Scientist: The target is the uncharacterized protein ycf53 from Cyanidium caldarium: MNRIRFISLILNLDSCDSNIQEYSRLAYVHDLNKLMDENFVSLLLIILKLAKNSKRLQPTYHNVYLFNLLKSYALSEIDGYVLGHFSRGFVNTLMHYKNAQYETLESLLSANNFFEANKFTQQILLELAGEQSKQRNWMYFTDVHSINHQSVSDLNHLWELYSQGNFGFSIQKRIWISVNKNWKKFWKKIGWINSNSKWLKYPGEFMWAVNAPPGHLPLFNQLRGVYVLEFIFDYYL

The starting antibody Fv, with each chain numbered sequentially, is: VH: QVQLVQSGAEVKKPGASVKVSCETSGYTFTSYAISWVRQAPGHGLEWMGWISAYNGDTNYAQKLQGRVTMTTDTSTSTAYMELRSLRSDDTAVYYCARDEWFGEDAFDIWGQGTLVTVSS VL: DIQMTQSPSSVSASVGDRVTITCRASQGISSWLAWFQHKPGKAPKLLIYAASSLQSGVPSRFSGSGSGTDFTLTISSLQPEDFATYYCQQDNRYPLTFGQGTRLEIK

Co-folded model of the target and the binder:
């Protein structure tokens, strides 16, 4: 790894396959750490500022990961830059998400707090579905029709980006289609039921880390029926 | 208000069966599970299993597999637990409790308990 | 199966006392532990879930702590209505299992 390649990845100028990058994440961190010094960090900050101001920068699996790595260096220059230019979060800033709750969701996902990110996702969906769903604390099947299409897309985008393409409703939909929309095969494949087709114990038997089965998160309660999740797959993604 | 009201006490002989009912009110029955928990005299609480009121899915404690059947009747919002081939050590107070598969605060509401006595 | 061991098995205390009950799991359960209060002739009542989260309607004198294998329920200032048997319950994996109970008696 050299400094030119690093700049290309963070600016999304490299055509690297994101599925391959998921596989080599730890090796990636070791390679990148040996490139960092004060001069290179200062150069990256200037490049990111220019790219953001030109509106050419789009969030990707690579640059989300690399931006979090840059933040982890805990240098006062990086902290000042983050506060000045990415105060709402990297993805929120670049995509101009309007729902302020997505700032909190991004913060949880960027910290790898998938348990709290999952809980917060459920709250966002209930609020989007309307007052009755919020008061009830679960979504009745017709309430899903009230959800704004773009809000689901934005929520899914955050999950995809901060899981390196392992999580999100879109990943779940892809798997669901791959098993010919068979719900029991789908639940097994994403790790919601065990080999005996019994539901896992929430929260302790679920996996709250990026190494979980593809599509494992976010969770969606299937013991109230499949209609809401099916509707999201068919009409919002 | 949420309530779980159980059937009355029963006295059974070894080898018989018992079916305890748990009638629910004050919430949407089909949106939750019902867990069954028992307490033998002088002993602690023992989880027996749960049933989903939506689709009838069950998960039974391995110890009771083959002897227990849990069912629901959505028209009366009632859950049932049947325990077969009764032994004297099945003497216990049997509780139903509302369960949430997706909740951290499961067993938030309990029935009043049903004493089942197994004696010759 | 995960074995849950409570100590002490009984406590004699006076109104106003601070009481501590411990619970140990035979293997790691993260924070997935609940505490229940059980009075004779009554249904059990949920006090604490997820090791430290206070159930709605439960007085703030009750608190829970711990993670992994060692957990504690604390009653900061004992009230007359708190004399009961207390159970911990692991909420980590099936089958769900309870501690043997701790009986809190008036001194």
């Amino acid at each position: 790894m050299n400094r030119i390649r690093f700049i290309s990845l963070i600016l999304n100028l490299d055509s690297c396959d994101s599925n391959i990058q998921e596989y080599s994440r730890l090796a990636y961190v070791h390679d990148l750490n040996k490139l960092m010094d004060e001069n290179f960090v200062s150069l990256l900050l200037i490049i990111l500022k220019l790219a953001k101001n030109s509106k050419r920068l789009q969030p990707t699996y690579h640059n989300v990961y690399l931006f979090n790595l840059l933040k982890s260096y805990a240098l006062s220059e990086i902290d000042g830059y983050v506060l000045g230019h990415f105060s709402r979060g990297f993805v929120n800033t670049l995509m101009h998400y309007k729902n302020a709750q997505y700032e909190t969701l991004e913060s949880l996902l960027s910290a790898n707090n998938f348990f709290e990110a999952n809980k917060f996702t459920q709250q966002i969906l209930l609020e989007l579905a309307g007052e009755q769903s919020k008061q009830r604390n679960w979504m009745y099947f017709t309430d899903v029709h009230s959800i704004n299409h773009q809000s689901v897309s934005d929520l899914n985008h955050l999950w995809e980006l901060y899981s390196q393409g392992n999580f999100g409703f879109s990943i779940q939909k892809r798997i669901w289609i791959s098993v010919n929309k068979n719900w029991k095969k789908f639940w097994k494949k994403i790790g919601w039921i065990n080999s005996n087709s019994k539901w896992l114990k929430y929260p302790g038997e679920f996996m709250w880390a990026v190494n979980a089965p593809p599509g494992h998160l976010p969770l969606f309660n299937q013991l109230r029926g499949v209609y809401v999740l099916e509707f999201i797959f068919d009409y919002y993604l | 208000q949420v309530q779980l009201v159980q059937s009355g006490a029963e006295v059974k002989k070894p080898g018989a069966s018992v079916k305890v009912s748990c009638e629910t009110s004050g919430y949407t029955f089909t949106s939750y599970a019902i867990s069954w928990v028992r307490q033998a005299p002088g002993h602690g609480l023992e989880w027996m299993g749960w049933i989903s009121a939506y689709n009838g899915d069950t998960n039974y404690a391995q110890k009771l597999q083959g002897r227990v059947t849990m069912t629901t009747d959505t028209s009366t919002s009632t859950a049932y637990m049947e325990l077969r081939s009764l032994r004297s050590d099945d003497t216990a107070v049997y509780y139903c409790a509302r369960d949430e598969w997706f909740g951290e605060d499961a067993f938030d509401i309990w029935g009043q308990g049903t004493l089942v006595t197994v004696s010759s | 199966d995960i074995q849950m061991t409570q100590s002490p098995s009984s406590v004699s205390a006076s109104v106003g006392d601070r009481v501590t009950i411990t619970c140990r799991a035979s293997q790691g359960i993260s924070s997935w532990l609940a505490w229940f209060q059980h009075k004779p002739g009554k249904a059990p009542k949920l006090l604490i879930y997820a090791a430290s989260s206070l159930q709605s309607g439960v007085p703030s004198r009750f608190s829970g702590s711990g993670s992994g294998t060692d957990f504690t329920l604390t009653i900061s200032s004992l009230q007359p209505e708190d004399f009961a048997t207390y159970y911990c319950q692991q909420d980590n994996r099936y089958p769900l299992t309870f501690g043997q109970g701790t009986r809190l008696e008036i001194k």

Colleague: The structures are modeled, so every effect on binding is a prediction rather than a measurement.

Scientist: What happens with heavy A33G + light S30R + light S31N?

Colleague: This candidate is predicted to impair binding slightly, so the starting design remains the template. None of the original residues holds a steady target contact, and afterward only light Arg30 grazes target Trp208. The contacts don't explain the decline.

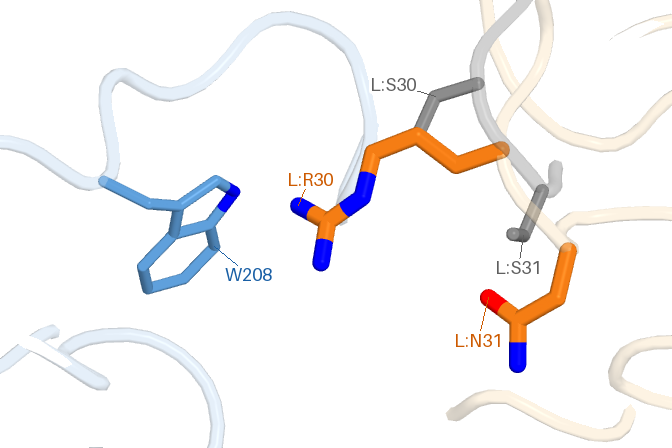
Light S30R + S31N are shown with target Trp208, with old side chains gray, new ones orange and target residues blue. Each close-up shows one of several predicted models, with close polar atoms joined by dashes; the discussion ignores those that don't recur across predictions.

Scientist: What about heavy F102L?

Colleague: That is predicted to improve binding, and it becomes the template. In CDR-H3, Phe102 rests against target Gln122, Tyr202, Leu219, Phe220 and Asn221. Leucine gives up Gln122, keeps the others and reaches target Phe206. Heavy Ser52, Trp101 and Glu104 also gain packing against target Leu223, Trp192 and Lys119, respectively. A smaller, more flexible hydrophobic side chain may fit this largely nonpolar patch better and let its neighbors settle.

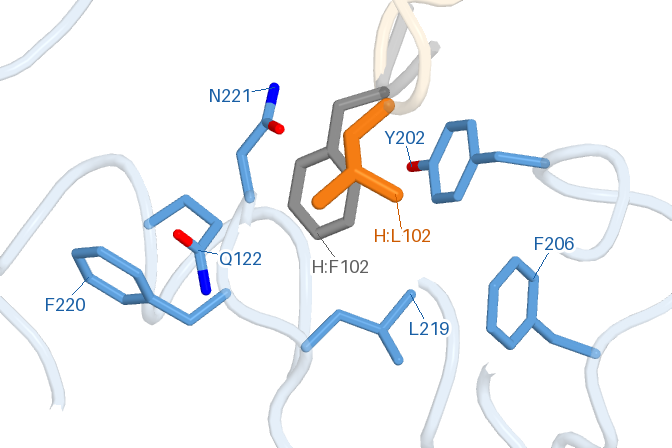
Heavy F102L is shown with target Gln122, Tyr202, Phe206, Leu219, Phe220 and Asn221.

Scientist: And heavy A33G + heavy N55F + light A50S + light D91Y?

Colleague: The combination is predicted to be neutral, so the template stays. Heavy Phe55 meets target Trp187 and Leu223, where asparagine had no steady contact. Light position 91 exchanges its salt bridge to target Lys201 for a backbone hydrogen bond. Gain and loss may cancel, while the other two positions stay out of contact.

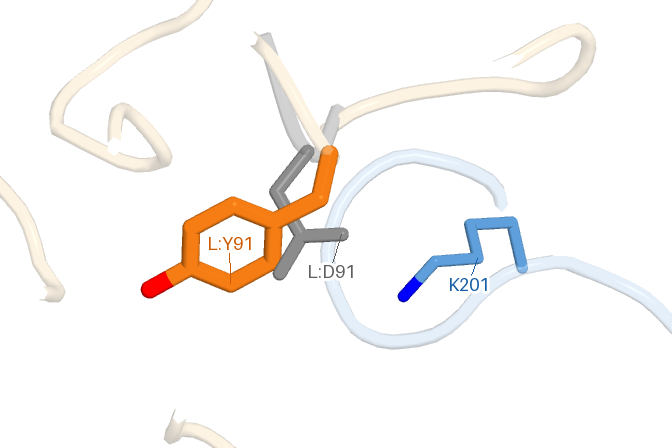
Light D91Y is shown with target Lys201.

Scientist: How does heavy I109Y + light D91Y fare?

Colleague: It is expected to bind about as well as the template and isn't kept. Light Tyr91 lies against target Pro203, perhaps offsetting the lost Lys201 salt bridge. Heavy position 109 has no steady contact either way, and heavy Thr28 loses its packing with target Trp138.

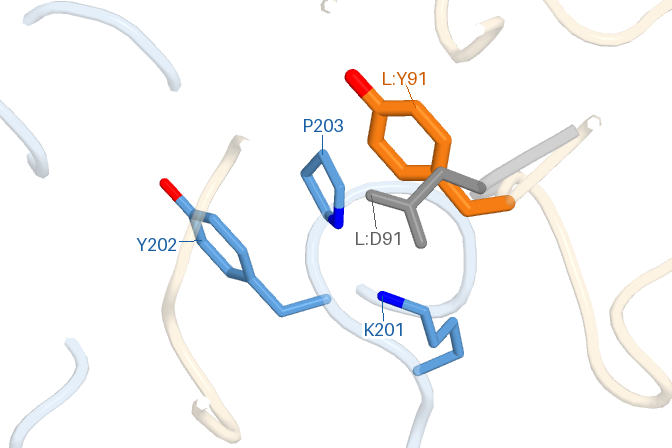
Light D91Y is shown with target Lys201, Tyr202 and Pro203.

Scientist: What of heavy A33G + heavy G103S + light D91Y + light N92H?

Colleague: This is expected to be a slightly stronger binder and becomes the template. Light Asn92 only brushes the target, whereas His92 sits against target Gly204 with a hydrogen bond between their backbones. Light Arg93 also bonds to that glycine's backbone, and light Tyr91 replaces the salt bridge to target Lys201 with a backbone hydrogen bond. Heavy Trp101 gains a bond to target Asn221 but loses Trp192, while contacts at heavy positions 33 and 103 are unchanged. Closer pairing of CDR-L3 with the target loop may help, but no single replacement can take the credit.

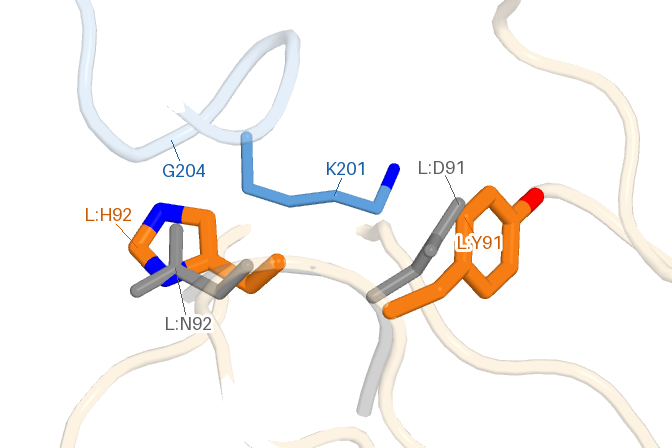
Light N92H + D91Y are shown with target Lys201 and Gly204.

Scientist: What does light A50S + light R93K do?

Colleague: Predicted binding is essentially unchanged, and so is the template. Lysine keeps arginine's positive charge and its contact with target Glu205, but leans against target Gly204 instead of hydrogen bonding to it. Light position 50 stays out of contact.

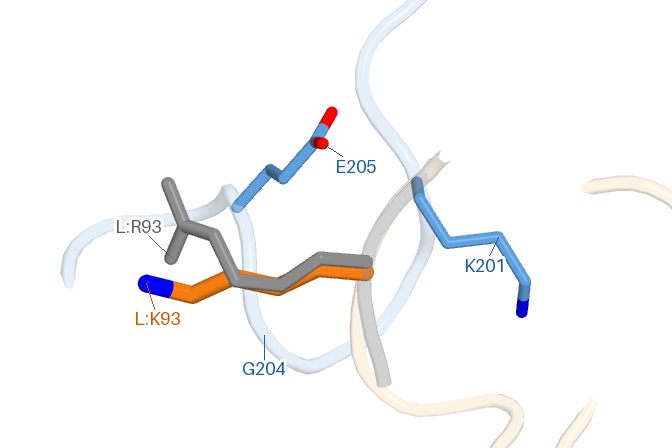
Light R93K is shown with target Lys201, Gly204 and Glu205.

Scientist: And heavy N55F + heavy I109Y + light H92N?

Colleague: This candidate is predicted to be neutral and is set aside. Heavy Phe55 turns a glancing contact with target Leu223 into packing against Leu223 and Trp187, but heavy Glu104 loses target Tyr202. Light Asn92 preserves the backbone bond to target Gly204, so that bond apparently doesn't require histidine.

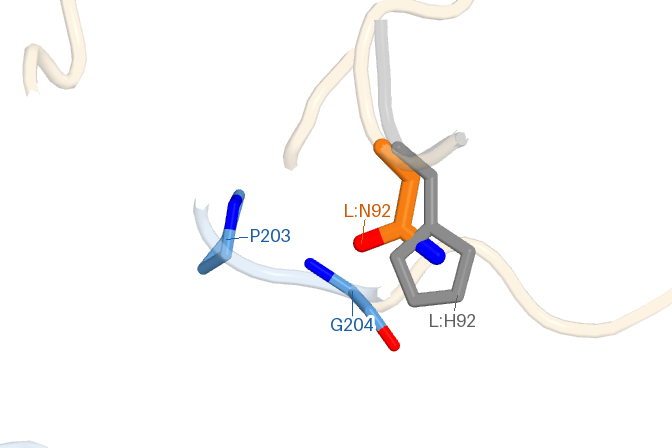
Light H92N is shown with target Pro203 and Gly204.

Scientist: How about heavy N55F + heavy D105N + heavy A106D?

Colleague: No real change in binding is expected, so the template holds. Phe55 again meets target Trp187 and Leu223, position 105 stays out of contact, and Asp106 forms a salt bridge to target Lys201 that alanine cannot. Losses elsewhere may offset this, including heavy Glu104's packing against target Lys119 and Tyr202.

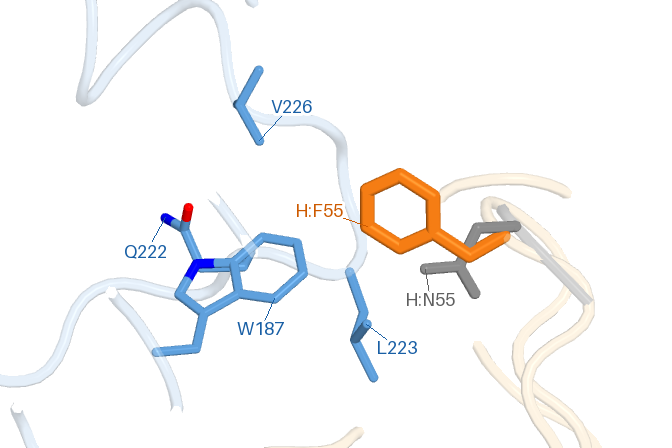
Heavy N55F is shown with target Trp187, Gln222, Leu223 and Val226.

Scientist: What about heavy N55F + heavy I109Y?

Colleague: The pair is predicted to be neutral and isn't adopted. Phe55 makes the same hydrophobic contacts, and Tyr109 makes no steady ones. Heavy Thr28 regains target Trp138 while heavy Glu104 loses target Tyr202. Covering more nonpolar surface is evidently not enough here.

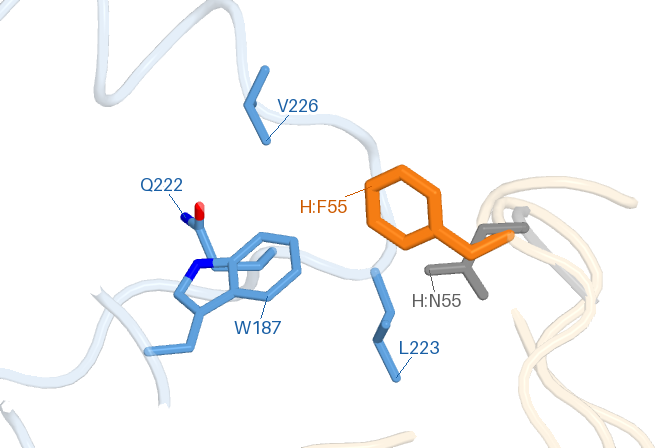
Heavy N55F appears beside target Trp187, Gln222, Leu223 and Val226.

Scientist: And heavy N55F + heavy A106D + heavy I109Y + light H92N?

Colleague: These are predicted to be slightly beneficial, and all enter the template. Heavy Phe55 lies against target Trp187 and Leu223, heavy Asp106 pairs with target Lys201, and the backbone bond at light position 92 moves from target Gly204 to Glu205. Only A106D separates this from an earlier neutral candidate, suggesting that restoring an acidic partner for Lys201 helps. That seems to depend on context, since A106D with heavy N55F + D105N gives no predicted gain.

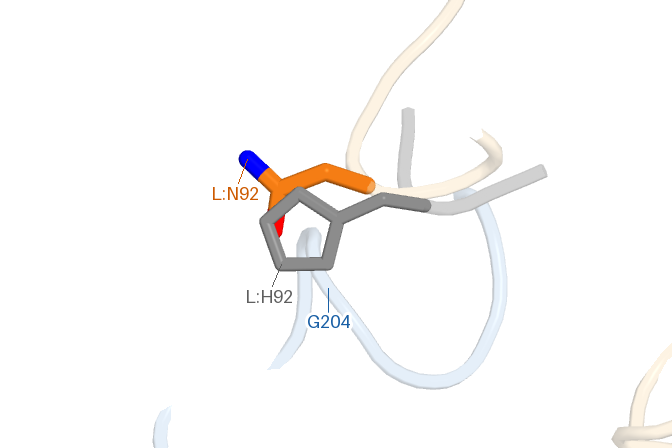
Light H92N is shown with target Gly204.

Scientist: What comes of heavy D105N + light A50S?

Colleague: The prediction is neutral, leaving the template as it is. Neither position steadily touches the target before or after, though heavy Glu104 recovers its packing against target Lys119.

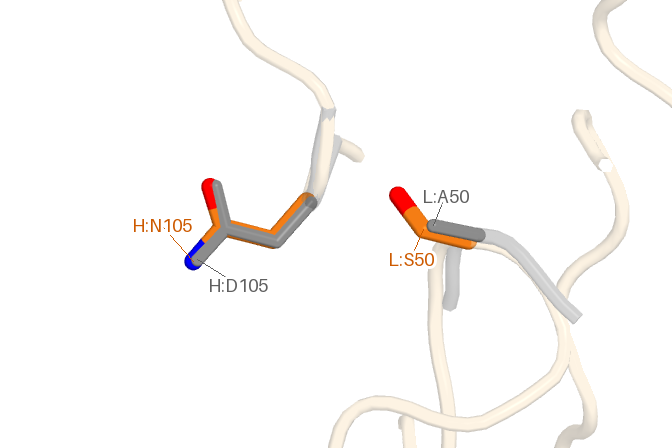
Heavy D105N + light A50S are shown, with no target residue close enough to draw.

Scientist: And heavy D105N + light A50K?

Colleague: This is expected to be a comparable binder and isn't kept. Where light Ala50 had no contact, lysine puts a positive charge near target Lys119. Heavy Trp101 and light Tyr91 gain backbone hydrogen bonds to target Asn221 and Lys201, respectively, which may balance any repulsion and some lost packing.

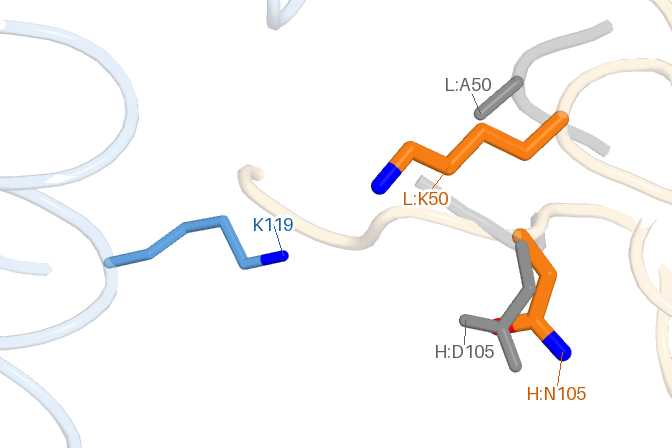
Light A50K + heavy D105N are shown with target Lys119.

Scientist: How does heavy L102I + heavy D105N + light A50S compare?

Colleague: It is predicted to be neutral, so the template keeps leucine. Isoleucine retains target Tyr202, Leu219 and Asn221 but loses Phe206 and Phe220, and heavy Trp50 loses target Trp199. The similar size and hydrophobicity may suffice, though the contacts don't explain why these losses are tolerated.

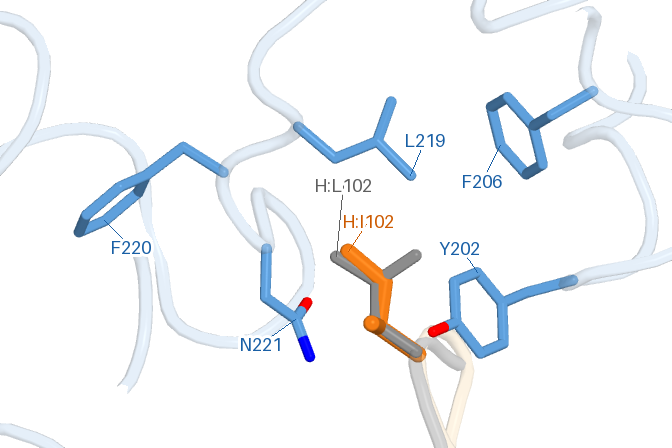
Heavy L102I is shown with target Tyr202, Phe206, Leu219, Phe220 and Asn221.

Scientist: What about heavy D105N + light A50S + light R93K?

Colleague: Binding is expected to stay about level, and nothing is carried forward. Light Lys93 rests against target Glu205 as arginine does, consistent with either basic residue serving there. The other positions remain out of contact.

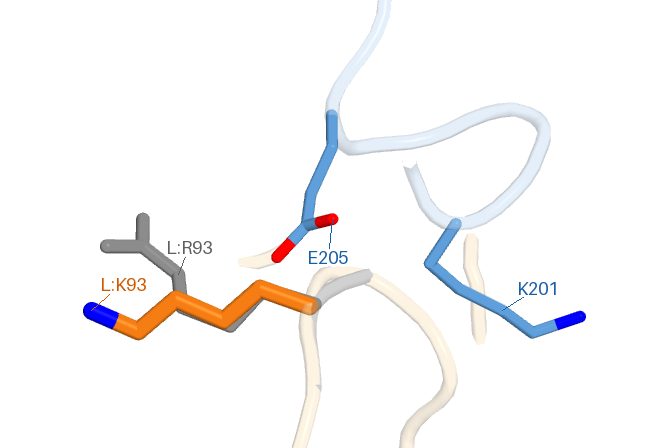
Light R93K is shown with target Lys201 and Glu205.

Scientist: And heavy Y32F + heavy W50I + heavy Y54V?

Colleague: This candidate is predicted to be deleterious, so the template stands. In CDR-H2, Trp50 spans target Trp199 and Leu223, whereas isoleucine holds neither. Val54 keeps target Leu223 and Arg224 but loses Gly225, and Phe32 loses a faint touch on target Trp138. Heavy Leu102 also loses target Phe206, and a new salt bridge from heavy Asp57 to target Lys184 doesn't make up the difference. Lost aromatic surface is a plausible cause, though no replacement is isolated.

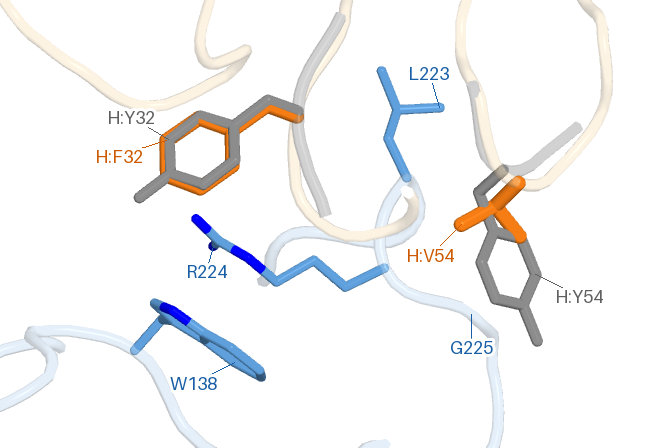
Heavy Y54V + Y32F are shown with target Trp138, Leu223, Arg224 and Gly225.

Scientist: Which design is best overall?

Colleague: The template carrying heavy A33G + N55F + F102L + G103S + A106D + I109Y and light D91Y, which is expected to be a far stronger binder than the start. Its sequence is: VH: QVQLVQSGAEVKKPGASVKVSCETSGYTFTSYGISWVRQAPGHGLEWMGWISAYFGDTNYAQKLQGRVTMTTDTSTSTAYMELRSLRSDDTAVYYCARDEWLSEDDFDYWGQGTLVTVSS VL: DIQMTQSPSSVSASVGDRVTITCRASQGISSWLAWFQHKPGKAPKLLIYAASSLQSGVPSRFSGSGSGTDFTLTISSLQPEDFATYYCQQYNRYPLTFGQGTRLEIK

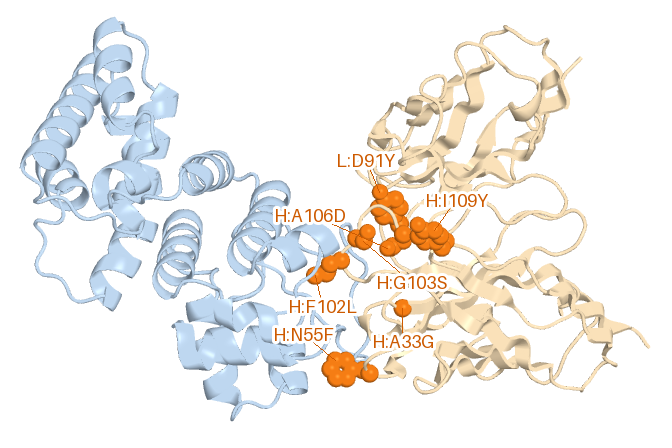
The final complex shows the target in pale blue and the binder in pale orange, with side chains that differ from the start as orange spheres.

Scientist: What does this target want from a binder?

Colleague: The predictions favor hydrophobic coverage of its loops. Heavy Trp50 and Trp101 both meet target Trp199 and Leu223, and heavy Tyr54 covers target Leu223 through Gly225. At heavy position 102, a medium aliphatic side chain is preferred to phenylalanine, the clearest single lesson. Light Trp32 and Tyr91 adjoin target Pro203, while heavy Phe55 adds contact without a clear benefit of its own.

Around that core, the favored design sets acidic heavy Glu100, Glu104 and Asp106 against target Arg224, Lys119 and Lys201, respectively, with CDR-L3 backbone bonds to target Glu205. Light position 93 accepts arginine or lysine, and the replacements tried at heavy 105 and light 50 offer no evident gain. The predictions argue most against shrinking the CDR-H2 aromatics together.